Side-chain changes in a minibinder against FeoB

The starting design was a 64-residue minibinder, two helices joined by a loop, set against a largely helical face of the bacterial Fe(2+) transporter FeoB. All structures and outcomes described here were computed predictions, and none came from an experiment.

Target sequence: MSHTPSDDARAQTAHARVVLVGNPNVGKSVLFNRLTGRYVVVSNYPGTTVEVARGQARIGGITCEVIDTPGMYSLSPITEEERVARALLLREQPNVVIHVVDAKNLNRMLSLTLQLLEANLPVILLLNMMDEAERLHLHIDHHALAKRLGIPVIPASLISGRGVEELKNIVSEYLSGRQSRNLPPAD

Starting design: SEEERKFLEKKLKELEEAKEEFEDEMSAEGNPNGRYDIDELIDKLMYFNKKRKEILEKLKKLEQ

Here is the predicted structure of the unmutated complex.
Amino acid sequence: MSHTPSDDARAQTAHARVVLVGNPNVGKSVLFNRLTGRYVVVSNYPGTTVEVARGQARIGGITCEVIDTPGMYSLSPITEEERVARALLLREQPNVVIHVVDAKNLNRMLSLTLQLLEANLPVILLLNMMDEAERLHLHIDHHALAKRLGIPVIPASLISGRGVEELKNIVSEYLSGRQSRNLPPAD
Amino acid sequence: SEEERKFLEKKLKELEEAKEEFEDEMSAEGNPNGRYDIDELIDKLMYFNKKRKEILEKLKKLEQ
Repeated sequence: MSHTPSDDARAQTAHARVVLVGNPNVGKSVLFNRLTGRYVVVSNYPGTTVEVARGQARIGGITCEVIDTPGMYSLSPITEEERVARALLLREQPNVVIHVVDAKNLNRMLSLTLQLLEANLPVILLLNMMDEAERLHLHIDHHALAKRLGIPVIPASLISGRGVEELKNIVSEYLSGRQSRNLPPAD
Repeated sequence: SEEERKFLEKKLKELEEAKEEFEDEMSAEGNPNGRYDIDELIDKLMYFNKKRKEILEKLKKLEQ
């Protein structure tokens, strides 16, 4: 019997993918940089001039690939960048999809969250820029939002690092198969 | 037909405009508590997403 935790985690991380999605300018690149190390590769998606960034990350002791998709507004794409982002989500079969939104603009960005959920993707919603929302006295009941959406909703301020540790904990649970409403059961 | 395609494209544009108007109302000055009504927001966005999907499926069928 040769079941060691590191062997199991390494075998799972050979397929483990964390895909970042969101509108332009929501702090998605800041999150990408906070999750990945030195080994980042930027290349064109096959058959296009659209660049995709991929990097390796170690989250909760689990090694995974983080993919930073082009900015997108909808899963029903209009632009070539959005078509690439959609293809990445559907072709790569991500273990985790982190939808990064600007909390100040939740009303405009939540539609994409709902589309990702309708596509049965394993979504975590990250409400970035919560410091700015709080300064504007904008109150977001993220517990009610999580309950209604059936997914984790994490308030964050990525520039200061607020919320990143909680995000990593939840991502590691998704990667190990311990928590996901949108992932099929392990068996 | 070309007439059906143009009609559906017009309906899609009108739907997106209605969604934008709703989104503006949810963030407008008329939100005195600075607080989202989560159920209303989600219900209306789900409605707009559903109707957009229906229109796009009809447009896809016209390509046959």

On the binder's first helix, Glu23 hydrogen-bonded through its backbone to target Asn107, and Asp24 formed a salt bridge with target Arg108. In the loop, Gly34 and Arg35 met target His139, while Tyr36 lay against Leu106, Asn107, Leu138 and Ile140. On the second helix, Ile38, Leu41, Ile42, Leu45 and Met46 covered a target surface that included Leu110, Leu114, Leu145 and Leu149. Around them, Asp39 and Asp43 paired with target Arg148, Lys53 paired with Glu118, and Asn49 and Arg52 supplied hydrogen bonds. Throughout, residues numbered above 64 belong to the target and the rest to the binder. Each step was made on the current lead, initially the starting design, and only improvements were carried forward.

Step 1. E23Q with M46L was predicted to leave the stability of the complex about the same. Gln23 kept the backbone hydrogen bond to target Asn107, added a bond to that residue's backbone and still rested against Arg108. Leu46 covered target Leu114 as methionine had, suggesting that either hydrophobic side chain could serve there.

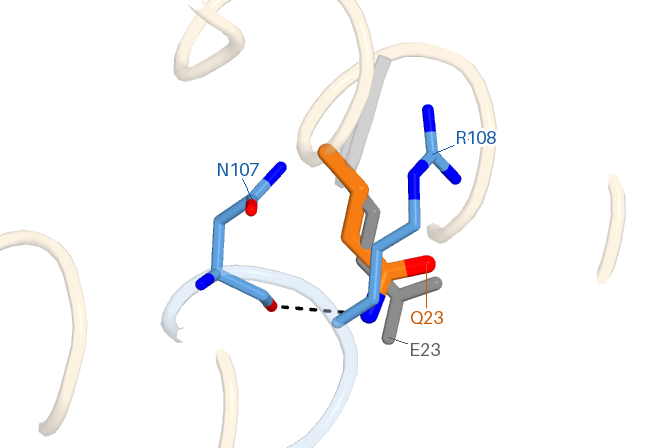
E23Q beside target Asn107 and Arg108, with the old side chain in gray, the new one in orange and target residues in blue. Each close-up shows one of several predicted models, with close polar atoms joined by dashes; the text goes by what most predictions agree on, which may be fewer bonds.

Step 2. E9Q and K19F, both on the first helix, were expected to give a weaker binder. Position 9 made no lasting contact in either form. Lys19 had grazed target Ser111, whereas Phe19 did not engage the target, and binder Leu45 also lost its packing against Ser111. These small differences did not clearly explain the decline.

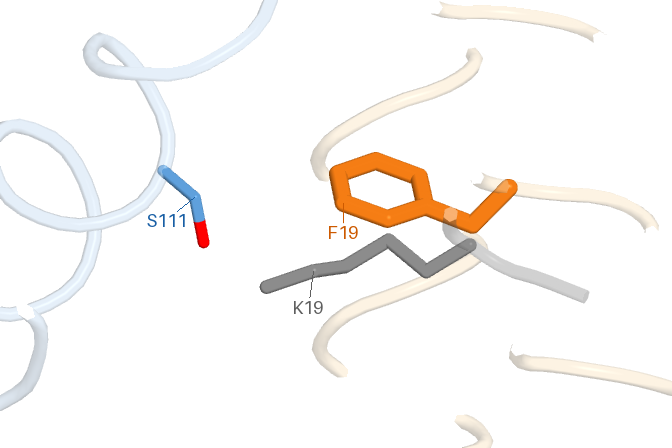
K19F, shown with target Ser111.

Step 3. G34Q with D39Y was predicted to destabilize the complex. The backbone hydrogen bond between Gly34 and target His139 gave way to a glancing contact, and Tyr39 lay against target Arg148 where aspartate had formed a salt bridge. Glycine permits loop conformations that glutamine resists, and tyrosine lacks the complementary charge, so either change could have been responsible.

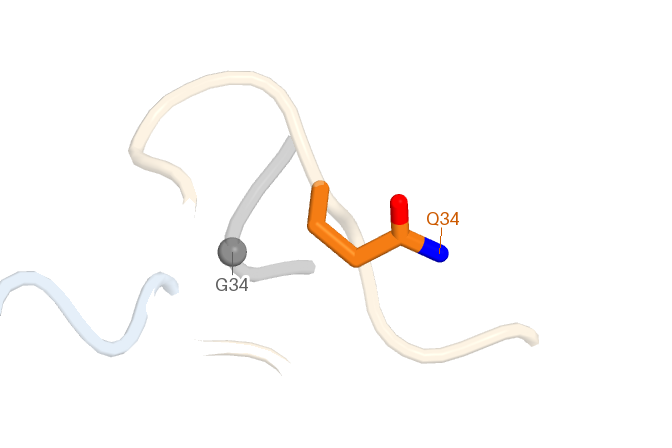
G34Q, with the old binder laid onto the new pose.

Step 4. With Y36F and I38V, the design was expected to bind about as well as the current lead. Phe36 lost the hydrogen bond to target Asn107 and the contact with Leu138, but kept its other packing and gained a backbone bond to His139. The shorter Val38 still reached target Ala144 and Leu145. The tyrosine hydroxyl appeared dispensable.

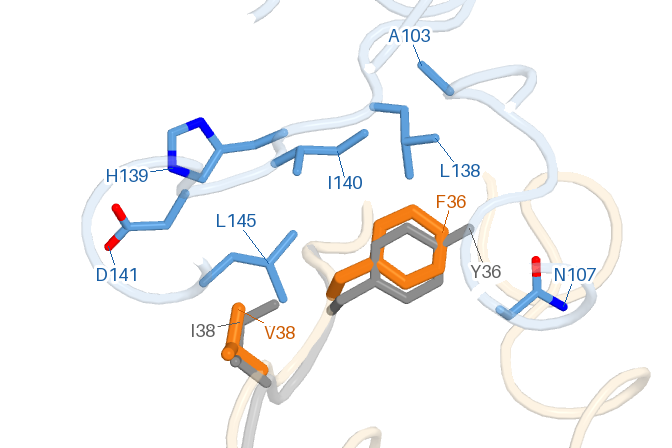
Y36F and I38V among target Asn107, Leu138, His139, Ile140 and Leu145.

Step 5. R35F and Y36Q left the predicted stability essentially unchanged. Gln36 disengaged, but Phe35 took over the packing against target Leu106, Asn107 and Ile140, along with the backbone bond to His139 previously made by Gly34. Binder Ala28 picked up target Leu138. The loop seemed to compensate by presenting a ring from the neighboring position.

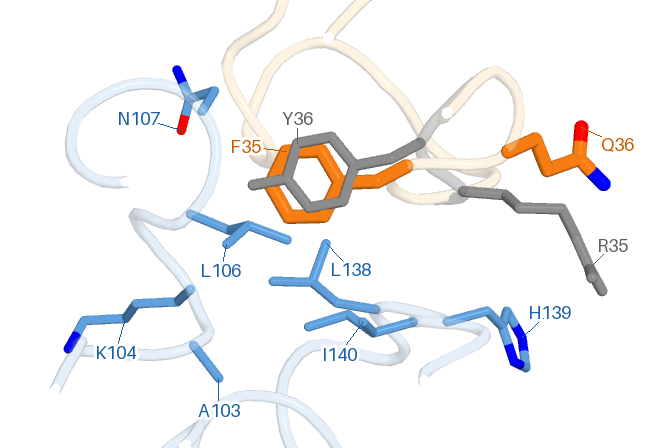
R35F and Y36Q near target Leu106, Asn107, Leu138, His139 and Ile140.

Step 6. The design carrying E23D and L41V was expected to be a weaker binder. Asp23 preserved the contacts of Glu23, but Val41 lost target Leu110 and only brushed Asn107. Binder Tyr36 also lost its bond to Asn107 and its packing against Leu138 and Ile140. Looser packing may have outweighed the new contacts from Glu20 to target Arg108 and from Ile42 to Leu114.

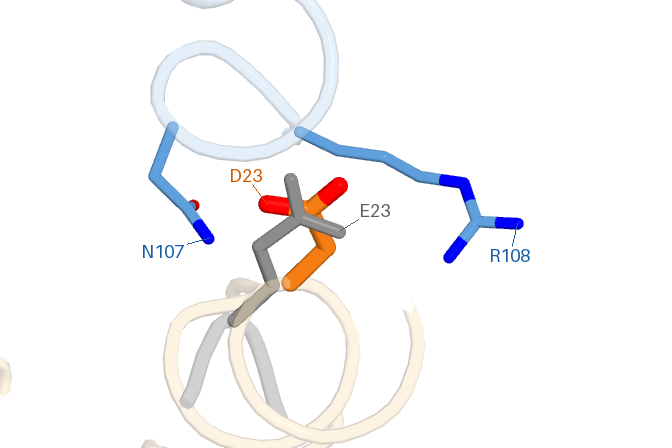
E23D next to target Asn107 and Arg108.

Step 7. D39Q with L45M was predicted to destabilize the complex. Gln39 offered target Arg148 a neutral hydrogen bond in place of a salt bridge, and Met45 kept Ser111 but lost Leu110. Both the missing charge and a poorer fit of the long, flexible methionine were plausible causes.

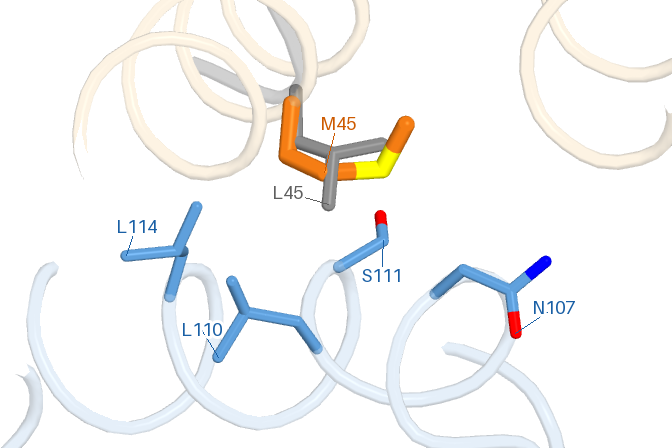
L45M with target Asn107, Leu110, Ser111 and Leu114.

Step 8. D39L and L45R were expected to make a far weaker binder. No reliable bound arrangement emerged, so the new contacts could not be read. By inference, Leu39 forfeited the charge pairing with target Arg148, while Arg45 brought a bulky, charged group to where leucine had fitted against Leu110 and Ser111.

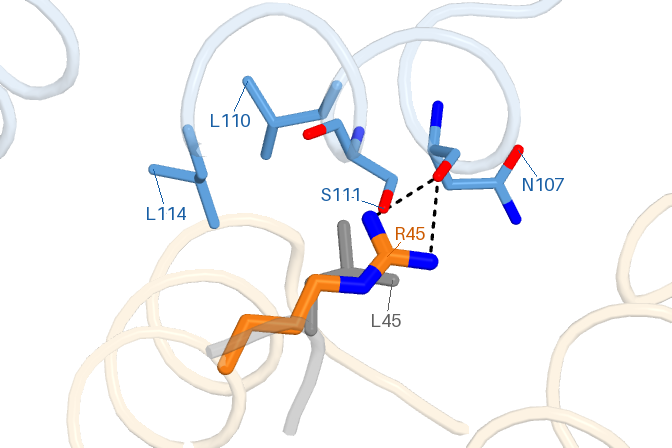
L45R, shown with target Asn107, Leu110, Ser111 and Leu114.

Step 9. I38V with K53L was predicted neither to stabilize nor to destabilize the complex appreciably. Val38 again held target Ala144 and Leu145. Leu53 gave up the salt bridge to target Glu118, while binder Asn49 traded its hydrogen bonds with Ser111 for one with Glu118, perhaps cushioning the loss.

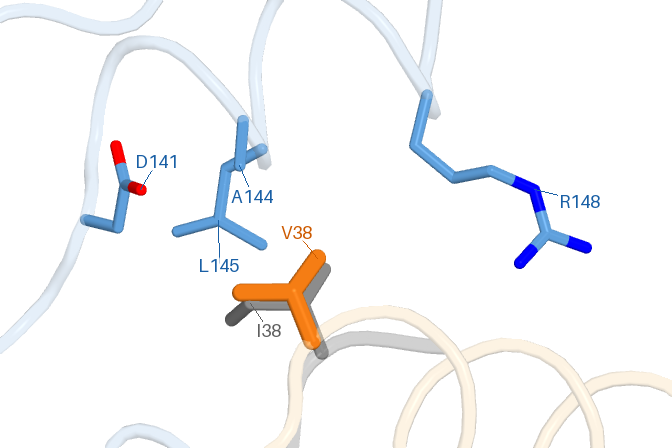
I38V beside target Asp141, Ala144, Leu145 and Arg148.

Step 10. E20S with L45T was predicted to stabilize the complex, and this design became the current lead. Position 20 had no persistent target contact before or after. Thr45 kept target Ser111 and exchanged Leu110 for Leu114. Elsewhere, binder Tyr36 gained hydrogen bonds to the backbones of Lys104 and His139, and Asn49 settled against Ser111. A small, partly polar side chain may have suited the spot opposite a serine flanked by leucines, although its effect was not separated from that of E20S.

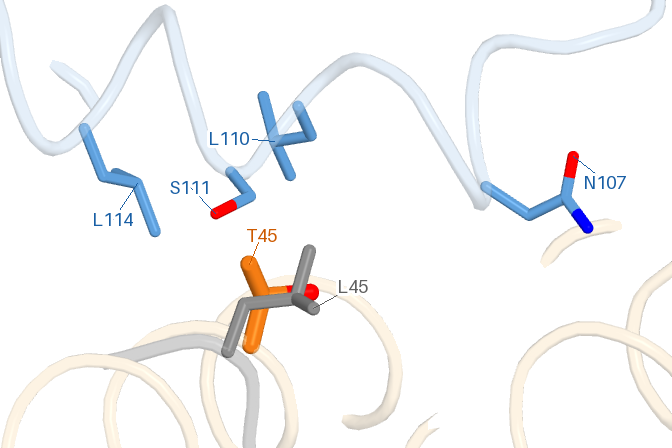
L45T facing target Asn107, Leu110, Ser111 and Leu114.

Step 11. K19F and E23Q made little difference to expected binding strength. Phe19 again lost the faint contact with target Ser111. Gln23 gave up the salt bridge that Glu23 made with target Arg108 in the current lead, but retained the packing there and the backbone bond to Asn107, which may have mattered more than charge.

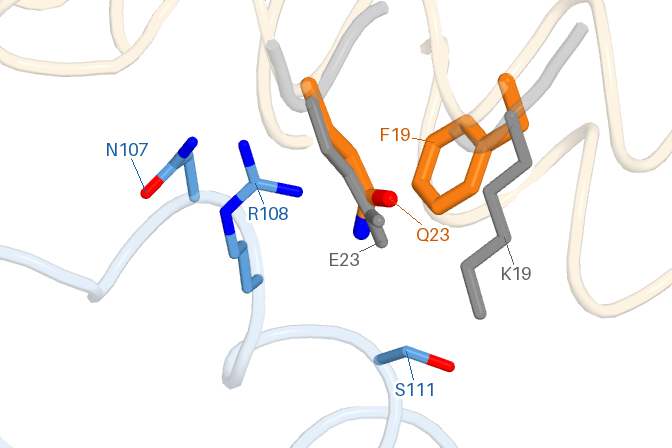
E23Q and K19F with target Asn107, Arg108 and Ser111.

Step 12. Y36W with D43Q left the complex about as stable as before in the prediction. Trp36 covered the same target residues as tyrosine without its hydrogen bonds, and Gln43 let go of target Arg148. New packing of binder Ala28 against Leu136 and of Thr45 against Leu110 may have offset those losses.

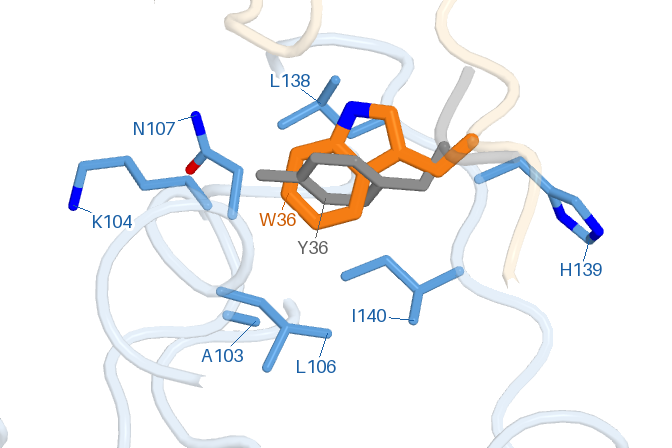
Y36W among target Lys104, Leu106, Asn107, Leu138, His139 and Ile140.

Step 13. With Y36L and M46L, the design was expected to be a stronger binder, and it became the current lead. Leu36 kept only the backbone bond to target His139, shedding the ring's packing and the other hydrogen bonds. Leu46 still covered target Leu114, and binder Met26 lost its contact with Asn107. The contacts did not explain the gain, and neither change was tested alone.

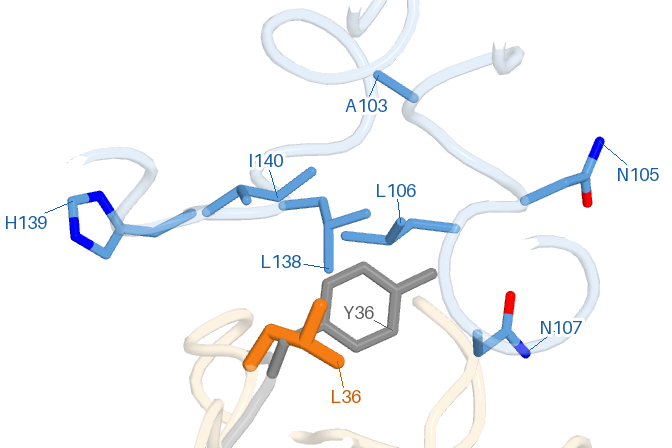
Y36L near target Leu106, Asn107, Leu138, His139 and Ile140.

Step 14. I42T and E57D had no clear effect on predicted stability. The smaller, more polar Thr42 stayed against target Arg148 but lost Leu145 and Leu149, while position 57 remained out of contact. The salt bridge from binder Lys53 to target Glu118 also disappeared. Nothing in the contacts showed why these losses were tolerated.

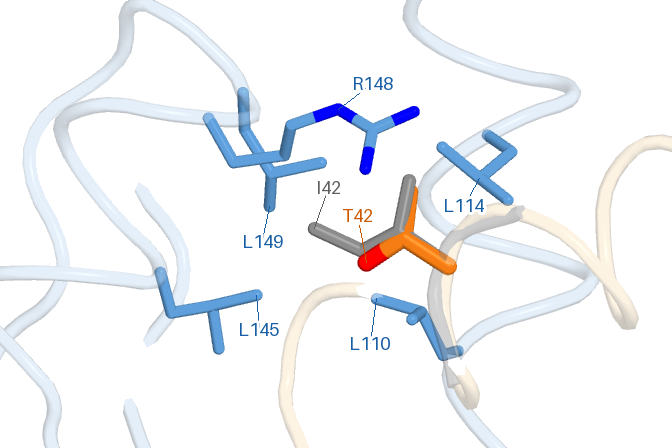
I42T with target Leu110, Leu114, Leu145, Arg148 and Leu149.

Step 15. E23Q with S27A was expected to yield a weaker binder. Gln23 replaced the salt bridge to target Arg108 with a hydrogen bond, and loop residue 27 only skimmed Asn107 in either form. Because E23Q had been tolerated in steps 1 and 11, suspicion fell on S27A or on the combination in this background, though the contacts gave no clear mechanism.

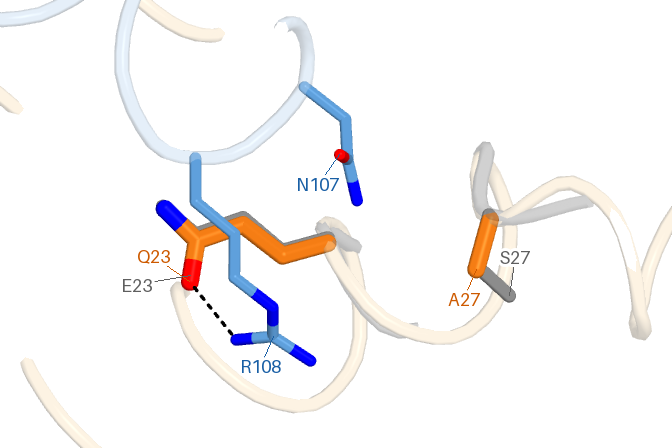
E23Q and S27A beside target Asn107 and Arg108.

Step 16. D24G and N49Q were predicted to destabilize the complex. Gly24 lost the salt bridge to target Arg108, and glycine also tends to loosen a helix. The longer Gln49 bonded to target Glu118 and abandoned the hydrogen bonds and packing at Ser111. A similar switch had been tolerated in step 9, hinting that D24G contributed, but the changes were not separated.

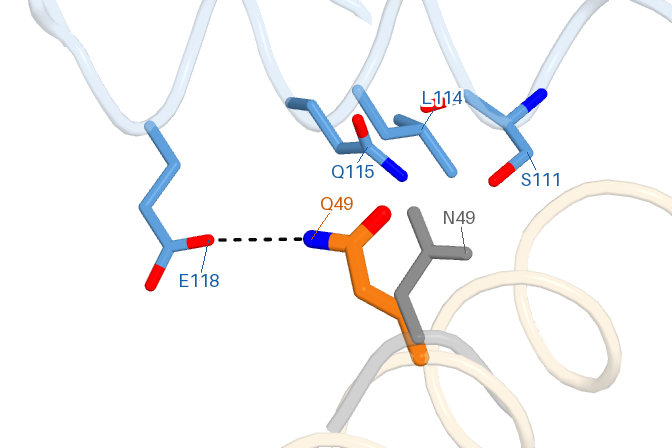
N49Q with target Ser111, Leu114, Gln115 and Glu118.

Step 17. The design with G30A and I42T was expected to bind on a par with the current lead. Loop position 30 stayed off the target. Thr42 again kept only target Arg148, and binder Arg52 regained a hydrogen bond to Ser74. As in step 14, isoleucine did not appear essential.

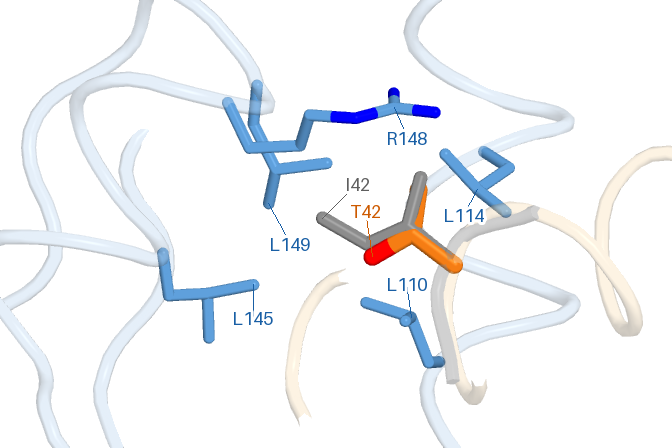
I42T near target Leu110, Leu114, Leu145, Arg148 and Leu149.

Step 18. F7Y with G30A left predicted stability roughly level. Neither position held a lasting target contact before or after, which was consistent with the outcome. Binder Asn33 came to rest against target His137 without evident benefit.

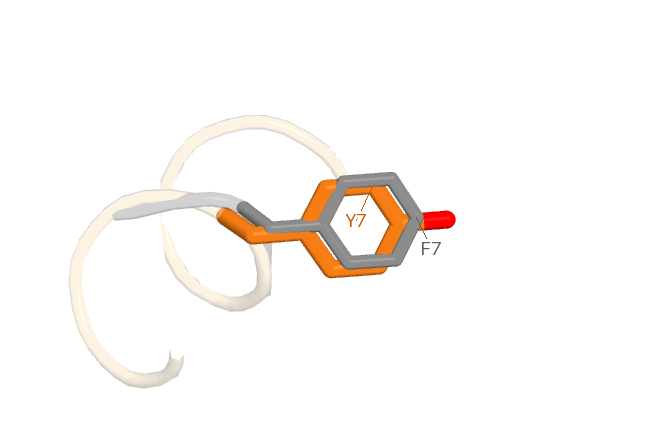
F7Y on the binder, with no target residue near enough to be drawn.

The best design overall came from step 13 and carried E20S, Y36L, L45T and M46L. It was expected to be a far stronger binder than the starting design, and its interface was predicted with confidence.

Final design: SEEERKFLEKKLKELEEAKSEFEDEMSAEGNPNGRLDIDELIDKTLYFNKKRKEILEKLKKLEQ

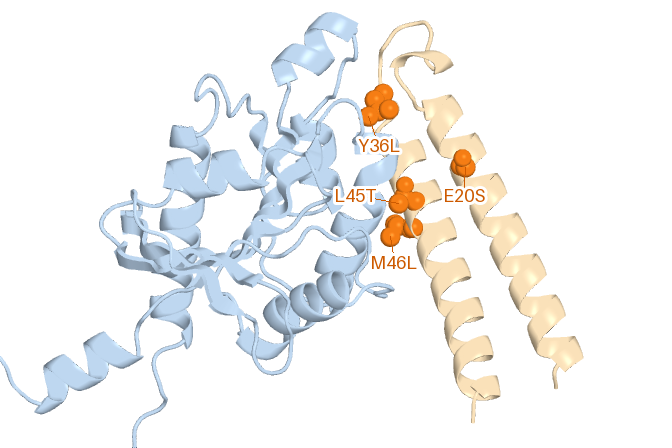
The whole final complex, with the target in pale blue, the binder in pale orange and side chains that differ from the start as orange spheres.

The predictions favored a second helix that laid hydrophobic side chains at positions 38, 41, 42 and 46 over the target's leucine-rich face, with a small threonine at 45 opposite Ser111 and Leu114. Valine was tolerated at 38 and threonine at 42. Around this core, they favored acidic Asp24 and Asp39 opposite target Arg108 and Arg148, and Asn49 bonded to Ser111, while the charges at 43 and 53 appeared more expendable. Position 23 held target Asn107 through its backbone, and Gly34 and Leu36 held His139 the same way, with no need for a ring at 36.

The predictions argued against removing the acid at 24 or 39, replacing Gly34, shortening Leu41, or placing a long side chain, especially arginine, at 45. S27A and N49Q also appeared in designs predicted to be weaker, as did E9Q and E23D. Every change was made as part of a pair, so each of these preferences for a single position remained an inference.